# Building a Nanobody Interface on the YozE SAM-like Domain

The target is a YozE SAM-like domain-containing protein from Clostridia, and the binder is a nanobody. Residues are numbered sequentially along each chain shown, not by an antibody scheme.

Target: MTVTQEKRRLKMLFYTWMIKNHLKDNSAKGLLARSMKAEGNGFPKRRRLKTLVGYLEHRGASQEVMDALVECWEEYENHERESHRTEAG

Starting nanobody: QVQLVETGGGLVQPGGSLKLSCAASGSISSFNWWGWYRQAPGKQRELVATMDRDGDTDSEDSVKGRFTISRDNAKNTVYLQMNSLKPEDTAVYYCNAIVLVHGIREYWGQGTQVTVSS

The two are predicted to dock like this:
Amino acid sequence: MTVTQEKRRLKMLFYTWMIKNHLKDNSAKGLLARSMKAEGNGFPKRRRLKTLVGYLEHRGASQEVMDALVECWEEYENHERESHRTEAG
Amino acid sequence: QVQLVETGGGLVQPGGSLKLSCAASGSISSFNWWGWYRQAPGKQRELVATMDRDGDTDSEDSVKGRFTISRDNAKNTVYLQMNSLKPEDTAVYYCNAIVLVHGIREYWGQGTQVTVSS
């Protein structure tokens, strides 16, 4: 048994969450996840939404991919919020 | 303009083997990601095997040990070697590739039919 699991809630990176949840999707969310994994170490993994928006705009991402980023970030934030709320409750 | 063309599908007996090819019009080394997907009638398309630019591969549990993705850069071709085929492997197989140099671009082939039947 680990003390870490009892007393701290590790925040999953958005990068890891996307790979886990969307890698296989036949959608813009899936394309985003696959492109993130394809870029690997070159993708800014520890950055927040505003920085990720700028990064993908610079890469020339389509509007569909940009919309998918925002939607996925909202899903990610909600998932992280609910996970912490459930434990607190 | 990139085009992906799958070949090598066909009818095969259970336990048999097939090797699918996906020929690309652009240099295969310019792609950052390759994937093989399949879609059986009435089912959603599913990922089967992947390869990244470094050549690291992965495959779905249902085909692990039986299917192998590989590439030949000189021929601009990605392959799916399928061994120990089962009736549940029957599907249209699609290749997929992603380029990150000119934006985020995803390409799909037209598909090739694989039928595993006695």

Whether a substitution strengthens, weakens or leaves binding alone is judged by computation, as are the structures; nothing here is measured. "The template" is the best design so far, and each mutant is built from it.

## The CDR3 loop

Q: N96R, L100P and I104Y all fall in the binder's CDR3. The starting nanobody has no reliably predicted pose, so the old residues cannot be assigned contacts. Does this mutant retain, exceed or fall short of the template's binding?

A: It is predicted to fall short, and the starting nanobody stays the template. The mutant has no dependable pose either, so contacts cannot explain the drop. One plausible factor is L100P, since proline restricts the backbone of a loop, but the three substitutions are not separated.

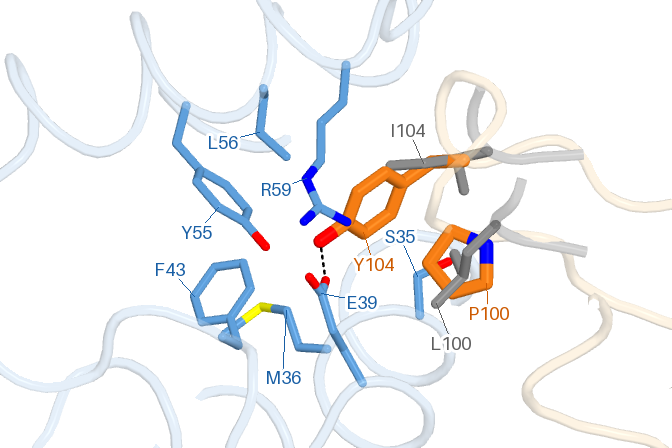
Close-up of L100P and I104Y in the binder, with old side chains in gray, new ones in orange and target residues S35, M36, E39, F43, Y55, L56 and R59 in blue. Each close-up shows one of several predicted models, with close polar atoms joined by dashes; a bond that most other predictions lack is treated as absent in the text.

## CDR1 and the K37/A38 surface

Q: F31I and W33Y change CDR1, and R105N changes CDR3. The old residues again have no contacts that can be trusted. Does the trio raise, lower or preserve binding?

A: The prediction is that it raises binding, so I31, Y33 and N105 all carry forward into a new template. The binder now has a usable modelled pose, in which Y33 packs against the target's K37 and A38. I31 and N105 make no lasting target contact. Tyrosine is smaller than tryptophan but still aromatic, which may suit this surface, though the gain belongs to the set and not to Y33 alone.

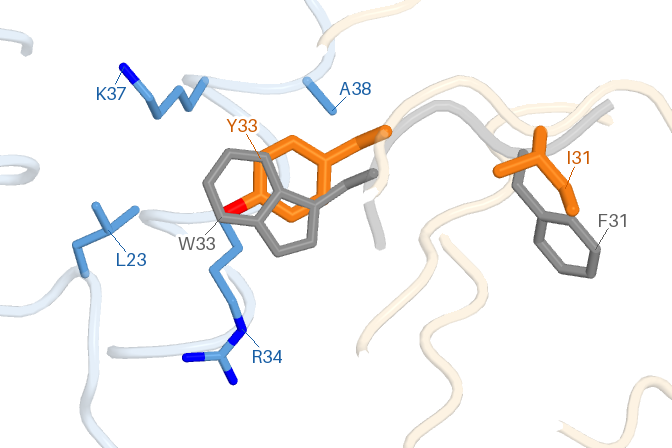
Close-up of F31I and W33Y in the binder, near target residues L23, R34, K37 and A38.

Q: Y33N, D58G and I98T touch all three CDRs. In the template, Y33 packs against the target's K37 and A38, D58 in CDR2 forms a salt bridge with K37, and I98 in CDR3 packs against R34 and A38. How should this mutant rank against the template?

A: Far below it, by prediction, so the template stands. No confident placement remains for any of the three new residues. Together they remove hydrophobic surface at 33 and 98 and a negative charge at 58, which probably leaves K37 and A38 poorly covered. Which loss matters most cannot be told.

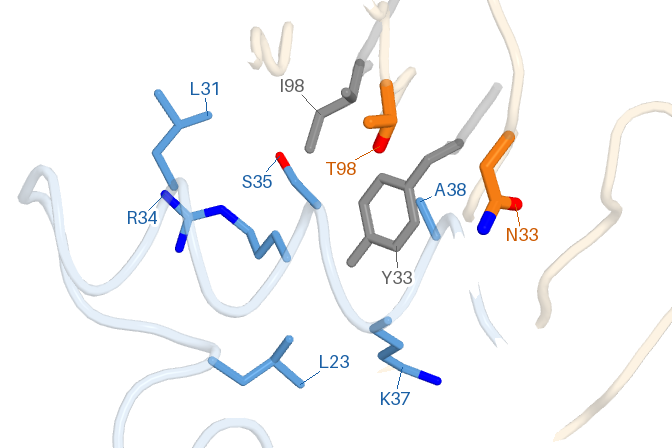
Close-up of Y33N and I98T in the binder, near target residues L23, L31, R34, S35, K37 and A38.

Q: N32P sits in CDR1, T50S in CDR2 and E106R in CDR3. The template's N32 only grazes the target's A38, T50 packs against K37, and E106 packs against L31 and R34 while forming a salt bridge with R34. What does the mutant do to binding?

A: It is expected to impair binding severely, and the template is kept. The pose is no longer dependable. E106R offers the simplest explanation: it swaps a negative charge for a positive one beside the target's positive R34, so attraction probably becomes repulsion. N32P and T50S may contribute too.

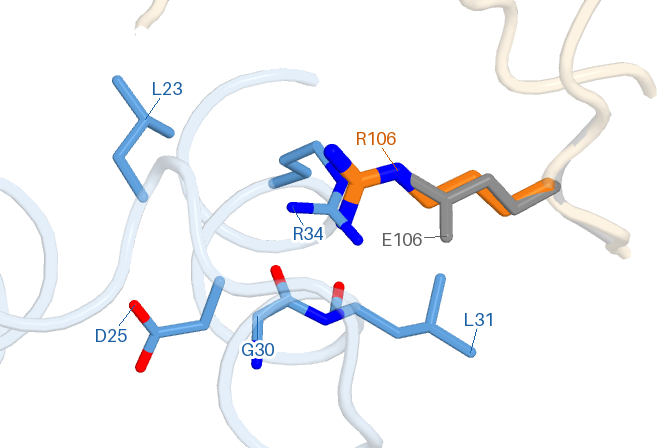
Close-up of E106R in the binder, laid onto the earlier design's pose, near target residues L23, D25, G30, L31 and R34.

## CDR3 against R34, A38 and R59

Q: I98V and E106Y both lie in CDR3. I98 packs against the target's R34 and A38; E106 packs against L31 and R34 and holds the salt bridge with R34. Does the mutant match, exceed or fall short of the template?

A: It falls far short in the predictions, and the template is unchanged. Neither new residue has a trustworthy position. Tyrosine has no negative charge to pair with R34, a likely cost, whereas isoleucine to valine is a small hydrophobic trim. Still, the pair is tested together, so the blame cannot be assigned.

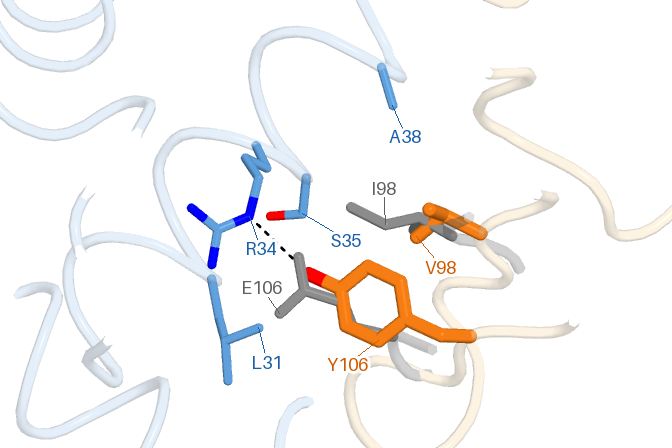
Close-up of I98V and E106Y in the binder, near target residues L31, R34, S35 and A38.

Q: N32D and Y33D alter CDR1, and L100T alters CDR3. N32 makes slight contact with the target's A38, Y33 packs against K37 and A38, and L100 packs against A38, E39 and R59. Is binding raised, lowered or preserved?

A: Lowered by a large margin, according to the predictions, so the template remains. No reliable pose survives. Aspartate at 33 and threonine at 100 both replace larger hydrophobic surface with something smaller and more polar, which probably weakens the packing around A38. The three effects are not separated.

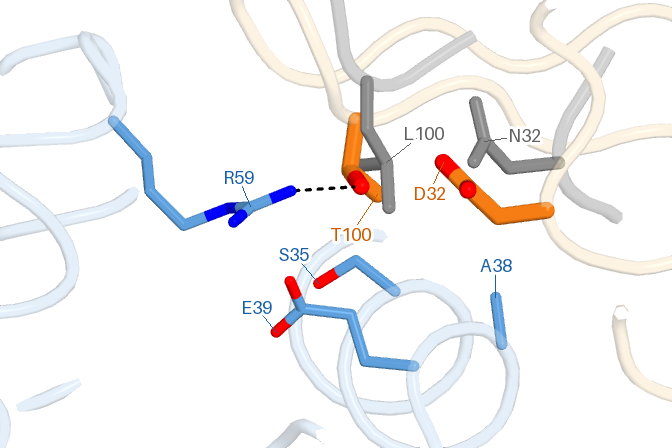
Close-up of N32D and L100T in the binder, near target residues S35, A38, E39 and R59.

Q: L100D, G103R and I104V sit close together in CDR3. L100 packs against the target's A38, E39 and R59; G103 shares a backbone-to-backbone hydrogen bond with R59; I104 packs against L31, S35, R59 and A61. Where does the mutant rank?

A: Below the template, by prediction, so nothing is carried forward. The new residues have no dependable pose. Two of them bring charge near a like charge on the target, D100 near E39 and R103 near R59, and that may well be unfavorable. I104V is a milder change whose own effect stays hidden.

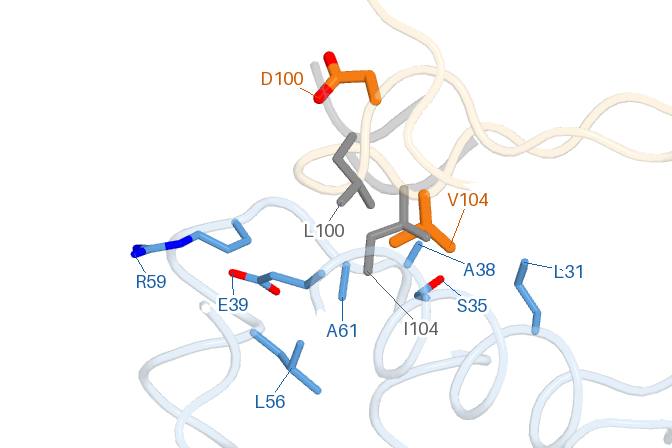
Close-up of L100D and I104V in the binder, near target residues L31, S35, A38, E39, L56, R59 and A61.

## CDR2 over K37

Q: D52V changes CDR2 and I98V changes CDR3. D52 makes only marginal contact with the target's K37 and A38, while I98 packs against R34 and A38. What happens to binding?

A: The pair is predicted to enhance it greatly, so V52 and V98 both join the template. V52 now packs against K37, and V98 rests lightly on L31, R34, S35 and A38. Elsewhere, the binder's Y37 gains a hydrogen bond to the backbone of L23. Valine probably covers the carbon chain of K37 better than aspartate does. Credit is shared, but I98V is evidently tolerable in this setting, which makes E106Y the likelier culprit in the earlier pairing.

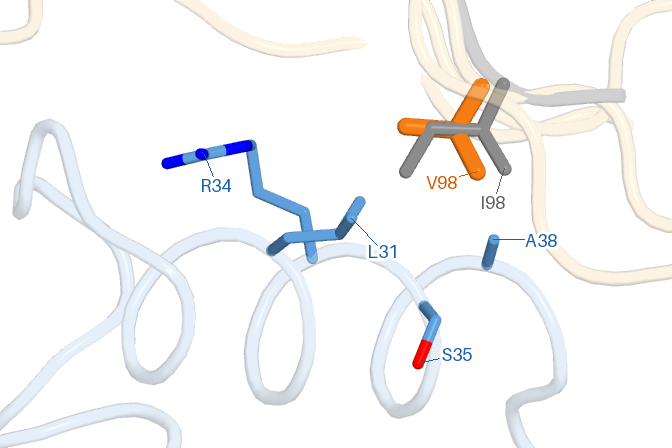
Close-up of I98V in the binder, near target residues L31, R34, S35 and A38.

Q: Y33W is in CDR1, and V52D is in CDR2. In the new template, Y33 packs against the target's L23, R34, K37 and A38, and V52 packs against K37. Does the mutant retain, exceed or fall short of this binding?

A: Far short, the predictions say, and the template holds. W33 still packs against R34, K37 and A38 but loses L23, while D52 makes no stable contact. The likely reason is that aspartate lacks the hydrophobic surface V52 offers K37, despite its opposite charge. Tryptophan's share is unresolved.

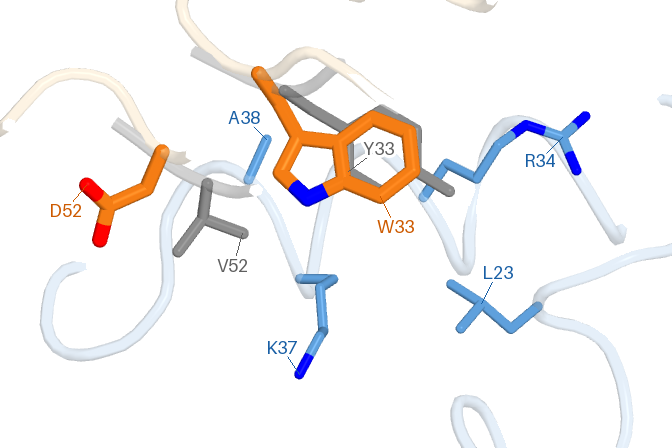
Close-up of Y33W and V52D in the binder, near target residues L23, R34, K37 and A38.

Q: Y33L, T50R and L100F change one residue in each CDR. Y33 packs against the target's L23, R34, K37 and A38. T50 lightly touches L23 and K37. L100 packs against A38 and E39, and its backbone hydrogen-bonds to R59. Does the trio raise, lower or preserve binding?

A: It is predicted to lower binding sharply, leaving the template as it is. The pose is lost. R50 would place a positive charge near the target's positive K37, a probable source of repulsion. The roles of L33 and the bulkier F100 cannot be read from this mutant.

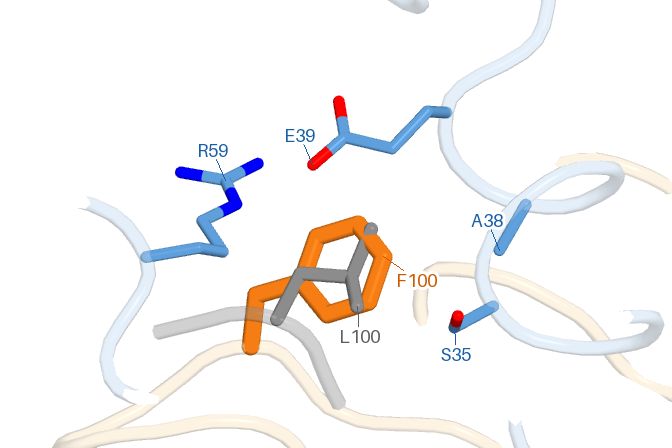
Close-up of L100F in the binder, near target residues S35, A38, E39 and R59.

Q: D54N lies in CDR2 and V101A in CDR3. Neither D54 nor V101 makes a lasting contact with the target. How does the mutant rank?

A: Above the template, by prediction, so N54 and A101 are carried forward. The new residues make no lasting contact either. The contacts therefore do not explain the gain, and neither substitution can claim it.

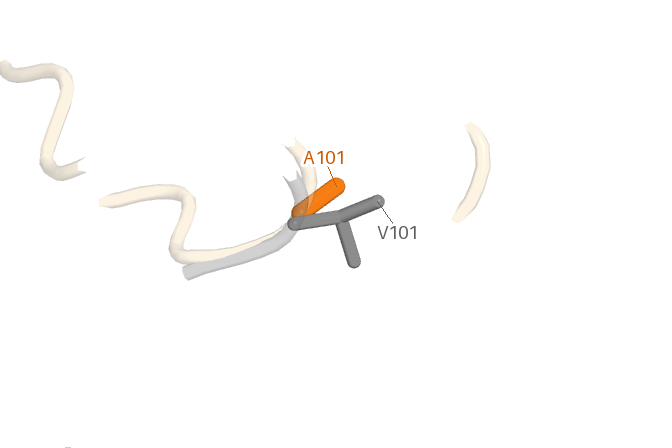
Close-up of V101A in the binder, with no target residue close enough to be drawn.

## Position 33 and its partners

Q: Y33L is in CDR1 and H102G in CDR3. Y33 packs against the target's L23, R34, K37 and A38, whereas H102 has no steady target contact. What does the mutant do to binding?

A: It should leave binding about unchanged, and the template is retained. L33 keeps its packing on R34, K37 and A38 but gives up L23. V98 picks up packing on A38, while Y37 loses its hydrogen bond to the backbone of L23. G102 touches nothing steadily. Leucine is probably hydrophobic enough to cover much of what tyrosine covers.

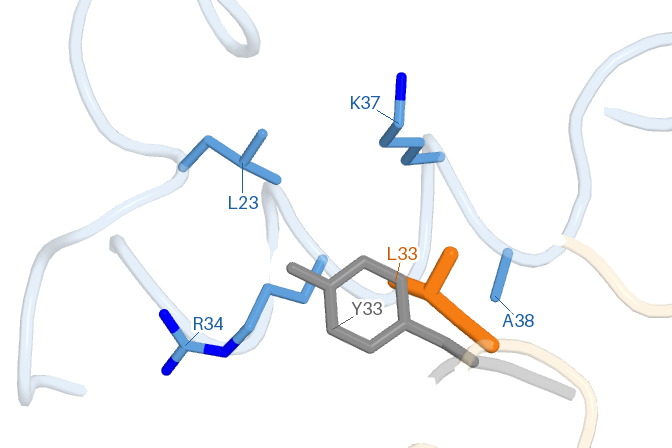
Close-up of Y33L in the binder, near target residues L23, R34, K37 and A38.

Q: Y33Q changes CDR1 and I104F changes CDR3. Y33 packs against the target's L23, R34, K37 and A38; I104 packs against L31, S35 and A61. Does the mutant retain, exceed or fall short of the template's binding?

A: It falls well short in the predictions, so the template stays. Q33 packs only against A38. F104 shifts to S35, L56 and R59, and G103 gains a backbone-to-backbone hydrogen bond with R59. Against that, Y37 loses its contacts with L23 and K24, and V52 no longer packs on K37. Glutamine's polar side chain is probably a poor substitute for tyrosine's ring, though F104 may share the blame.

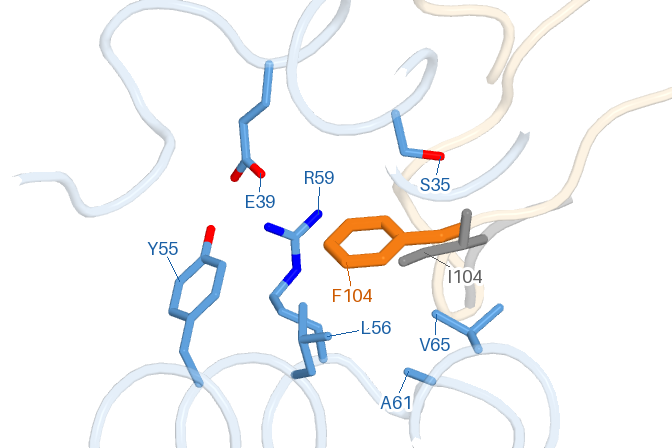
Close-up of I104F in the binder, near target residues S35, E39, Y55, L56, R59, A61 and V65.

Q: Y33D is paired with N96F in CDR3. Y33 packs against the target's L23, R34, K37 and A38, and N96 lightly touches R34. Is binding raised, lowered or preserved?

A: The prediction is a large drop, and the template is kept. No trustworthy pose remains. Aspartate could in principle attract the positive R34 and K37, but it probably cannot replace the broad packing of tyrosine. F96 adds bulk, with an effect that is not isolated.

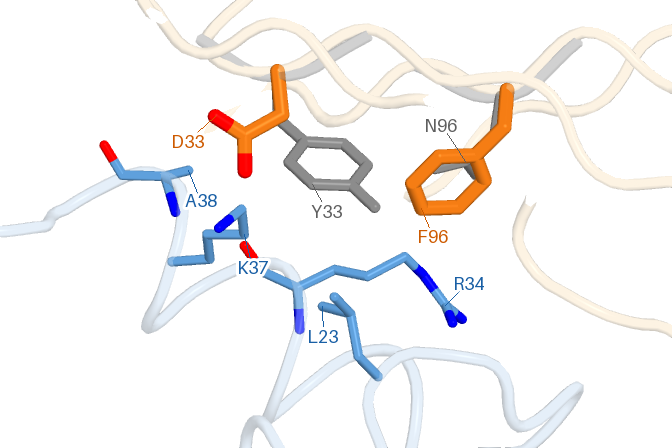
Close-up of Y33D and N96F in the binder, laid onto the earlier design's pose, near target residues L23, R34, K37 and A38.

Q: Y33I is paired with T50A in CDR2. Y33 packs against the target's L23, R34, K37 and A38, and T50 packs against K37. Where should this mutant rank?

A: Far below the template, as modelled, so neither substitution is adopted. The pose is again unreliable. Alanine is smaller than threonine and probably covers less of K37. Whether isoleucine is also at fault stays open, although leucine at 33 held its ground beside H102G.

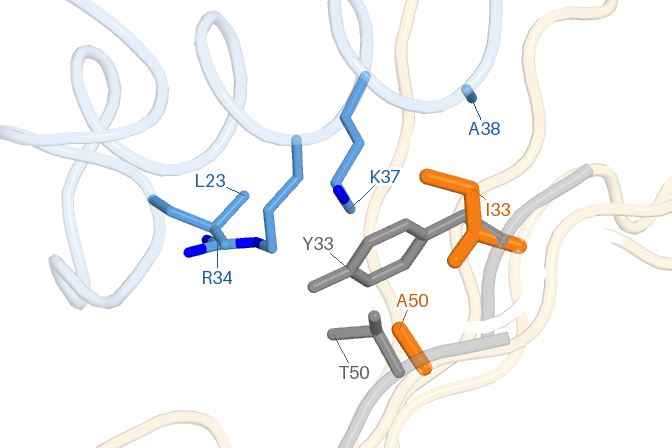
Close-up of Y33I and T50A in the binder, near target residues L23, R34, K37 and A38.

## The CDR3 edge near R59 and G60

Q: N96H and G103T are both in CDR3. N96 lightly touches the target's R34, and G103 sits lightly against R59 and G60. What does the mutant do to binding?

A: It is predicted to impair binding badly, and the template does not change. Neither new residue has a dependable position. Threonine adds a side chain where glycine has none, so crowding near R59 and G60 is a reasonable suspicion. N96H could matter as well.

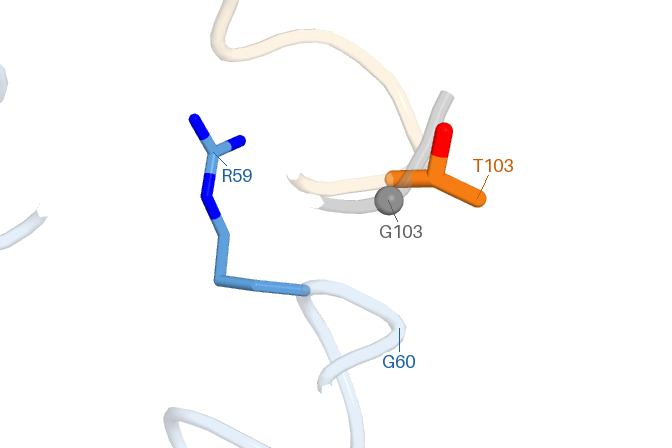
Close-up of G103T in the binder, near target residues R59 and G60.

Q: Y33W is in CDR1 and L100I in CDR3. Y33 packs against the target's L23, R34, K37 and A38; L100 packs against A38 and E39, with a backbone hydrogen bond to R59. Does the mutant retain, exceed or fall short of the template's binding?

A: Far short, by prediction, and the template survives. W33 packs on L23, R34 and K37, and I100 on S35 and E39, so both lose A38. The backbone bond from position 100 to R59 goes too, though G103 gains one. L47 now packs on K24 and V98 on L31, while Y37 loses its bond to L23, R45 its packing on N26, and I104 its packing on A61. Changed side-chain shape probably disturbs the fit around A38, but the two substitutions are not separated.

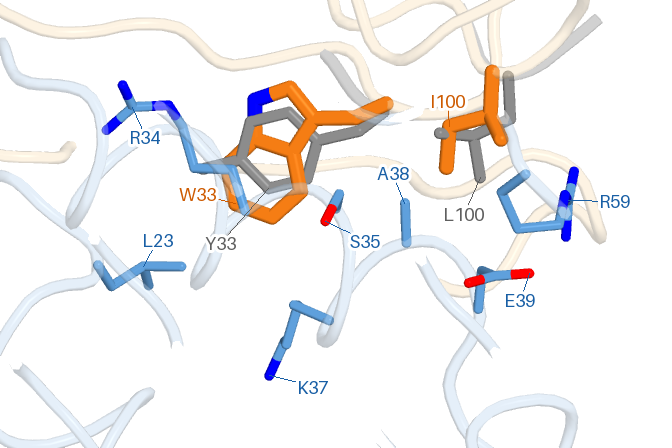
Close-up of Y33W and L100I in the binder, near target residues L23, R34, S35, K37, A38, E39 and R59.

## The whole interface

The best design overall is the template carrying F31I, W33Y, D52V, D54N, I98V, V101A and R105N. It is predicted to bind far better than the starting nanobody, with a confidently modelled interface.

Final nanobody: QVQLVETGGGLVQPGGSLKLSCAASGSISSINYWGWYRQAPGKQRELVATMVRNGDTDSEDSVKGRFTISRDNAKNTVYLQMNSLKPEDTAVYYCNAVVLAHGINEYWGQGTQVTVSS

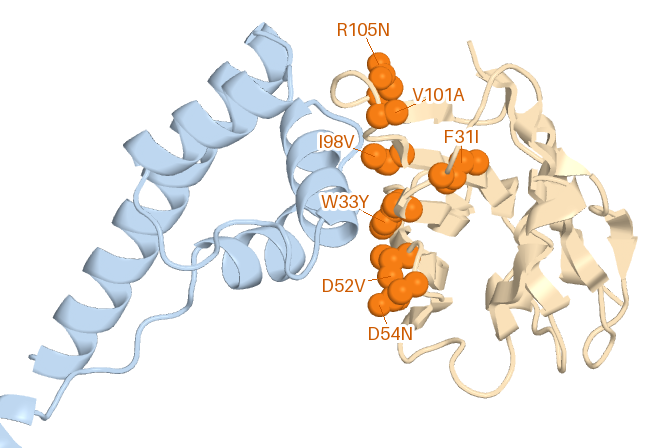
The whole final complex, with the target in pale blue, the binder in pale orange and the side chains that differ from the start as orange spheres.

## What this target wants from a binder

The predictions favor a binder that covers the helical residues R34, K37 and A38 with hydrophobic surface and adds a few well-placed polar contacts. Position 33 carries much of this. Tyrosine is the best choice seen, and leucine does about as well in one pairing but not in a larger set. Asparagine, glutamine and aspartate appear only in losing mutants, as do isoleucine and, once a template pose exists, tryptophan, always with other changes alongside.

In CDR2, the predictions favor valine over aspartate at 52, and threonine at 50, both packing on K37. Serine, alanine and arginine at 50 all occur in much weaker mutants, none tested alone.

In CDR3, keep leucine at 100 for A38 and E39, and isoleucine at 104 for L31, S35 and A61. Every replacement tried at either position comes in a losing set. Glutamate at 106 pairs with the target's R34, so avoid reversing or removing its charge. Glycine at 103 is the safer choice beside R59 and G60. Valine at 98 is compatible with the best design; threonine there is doubtful.

The framework helps as well. Y37 and R45 hydrogen-bond to the backbone of the target's loop, Y37 at L23 and R45 at K24 and D25, and L47 packs on L23. Preserve these when changing the CDRs. Finally, D54N and V101A are a reminder that a predicted gain can come without any visible contact, and such a gain is best reported without a mechanism.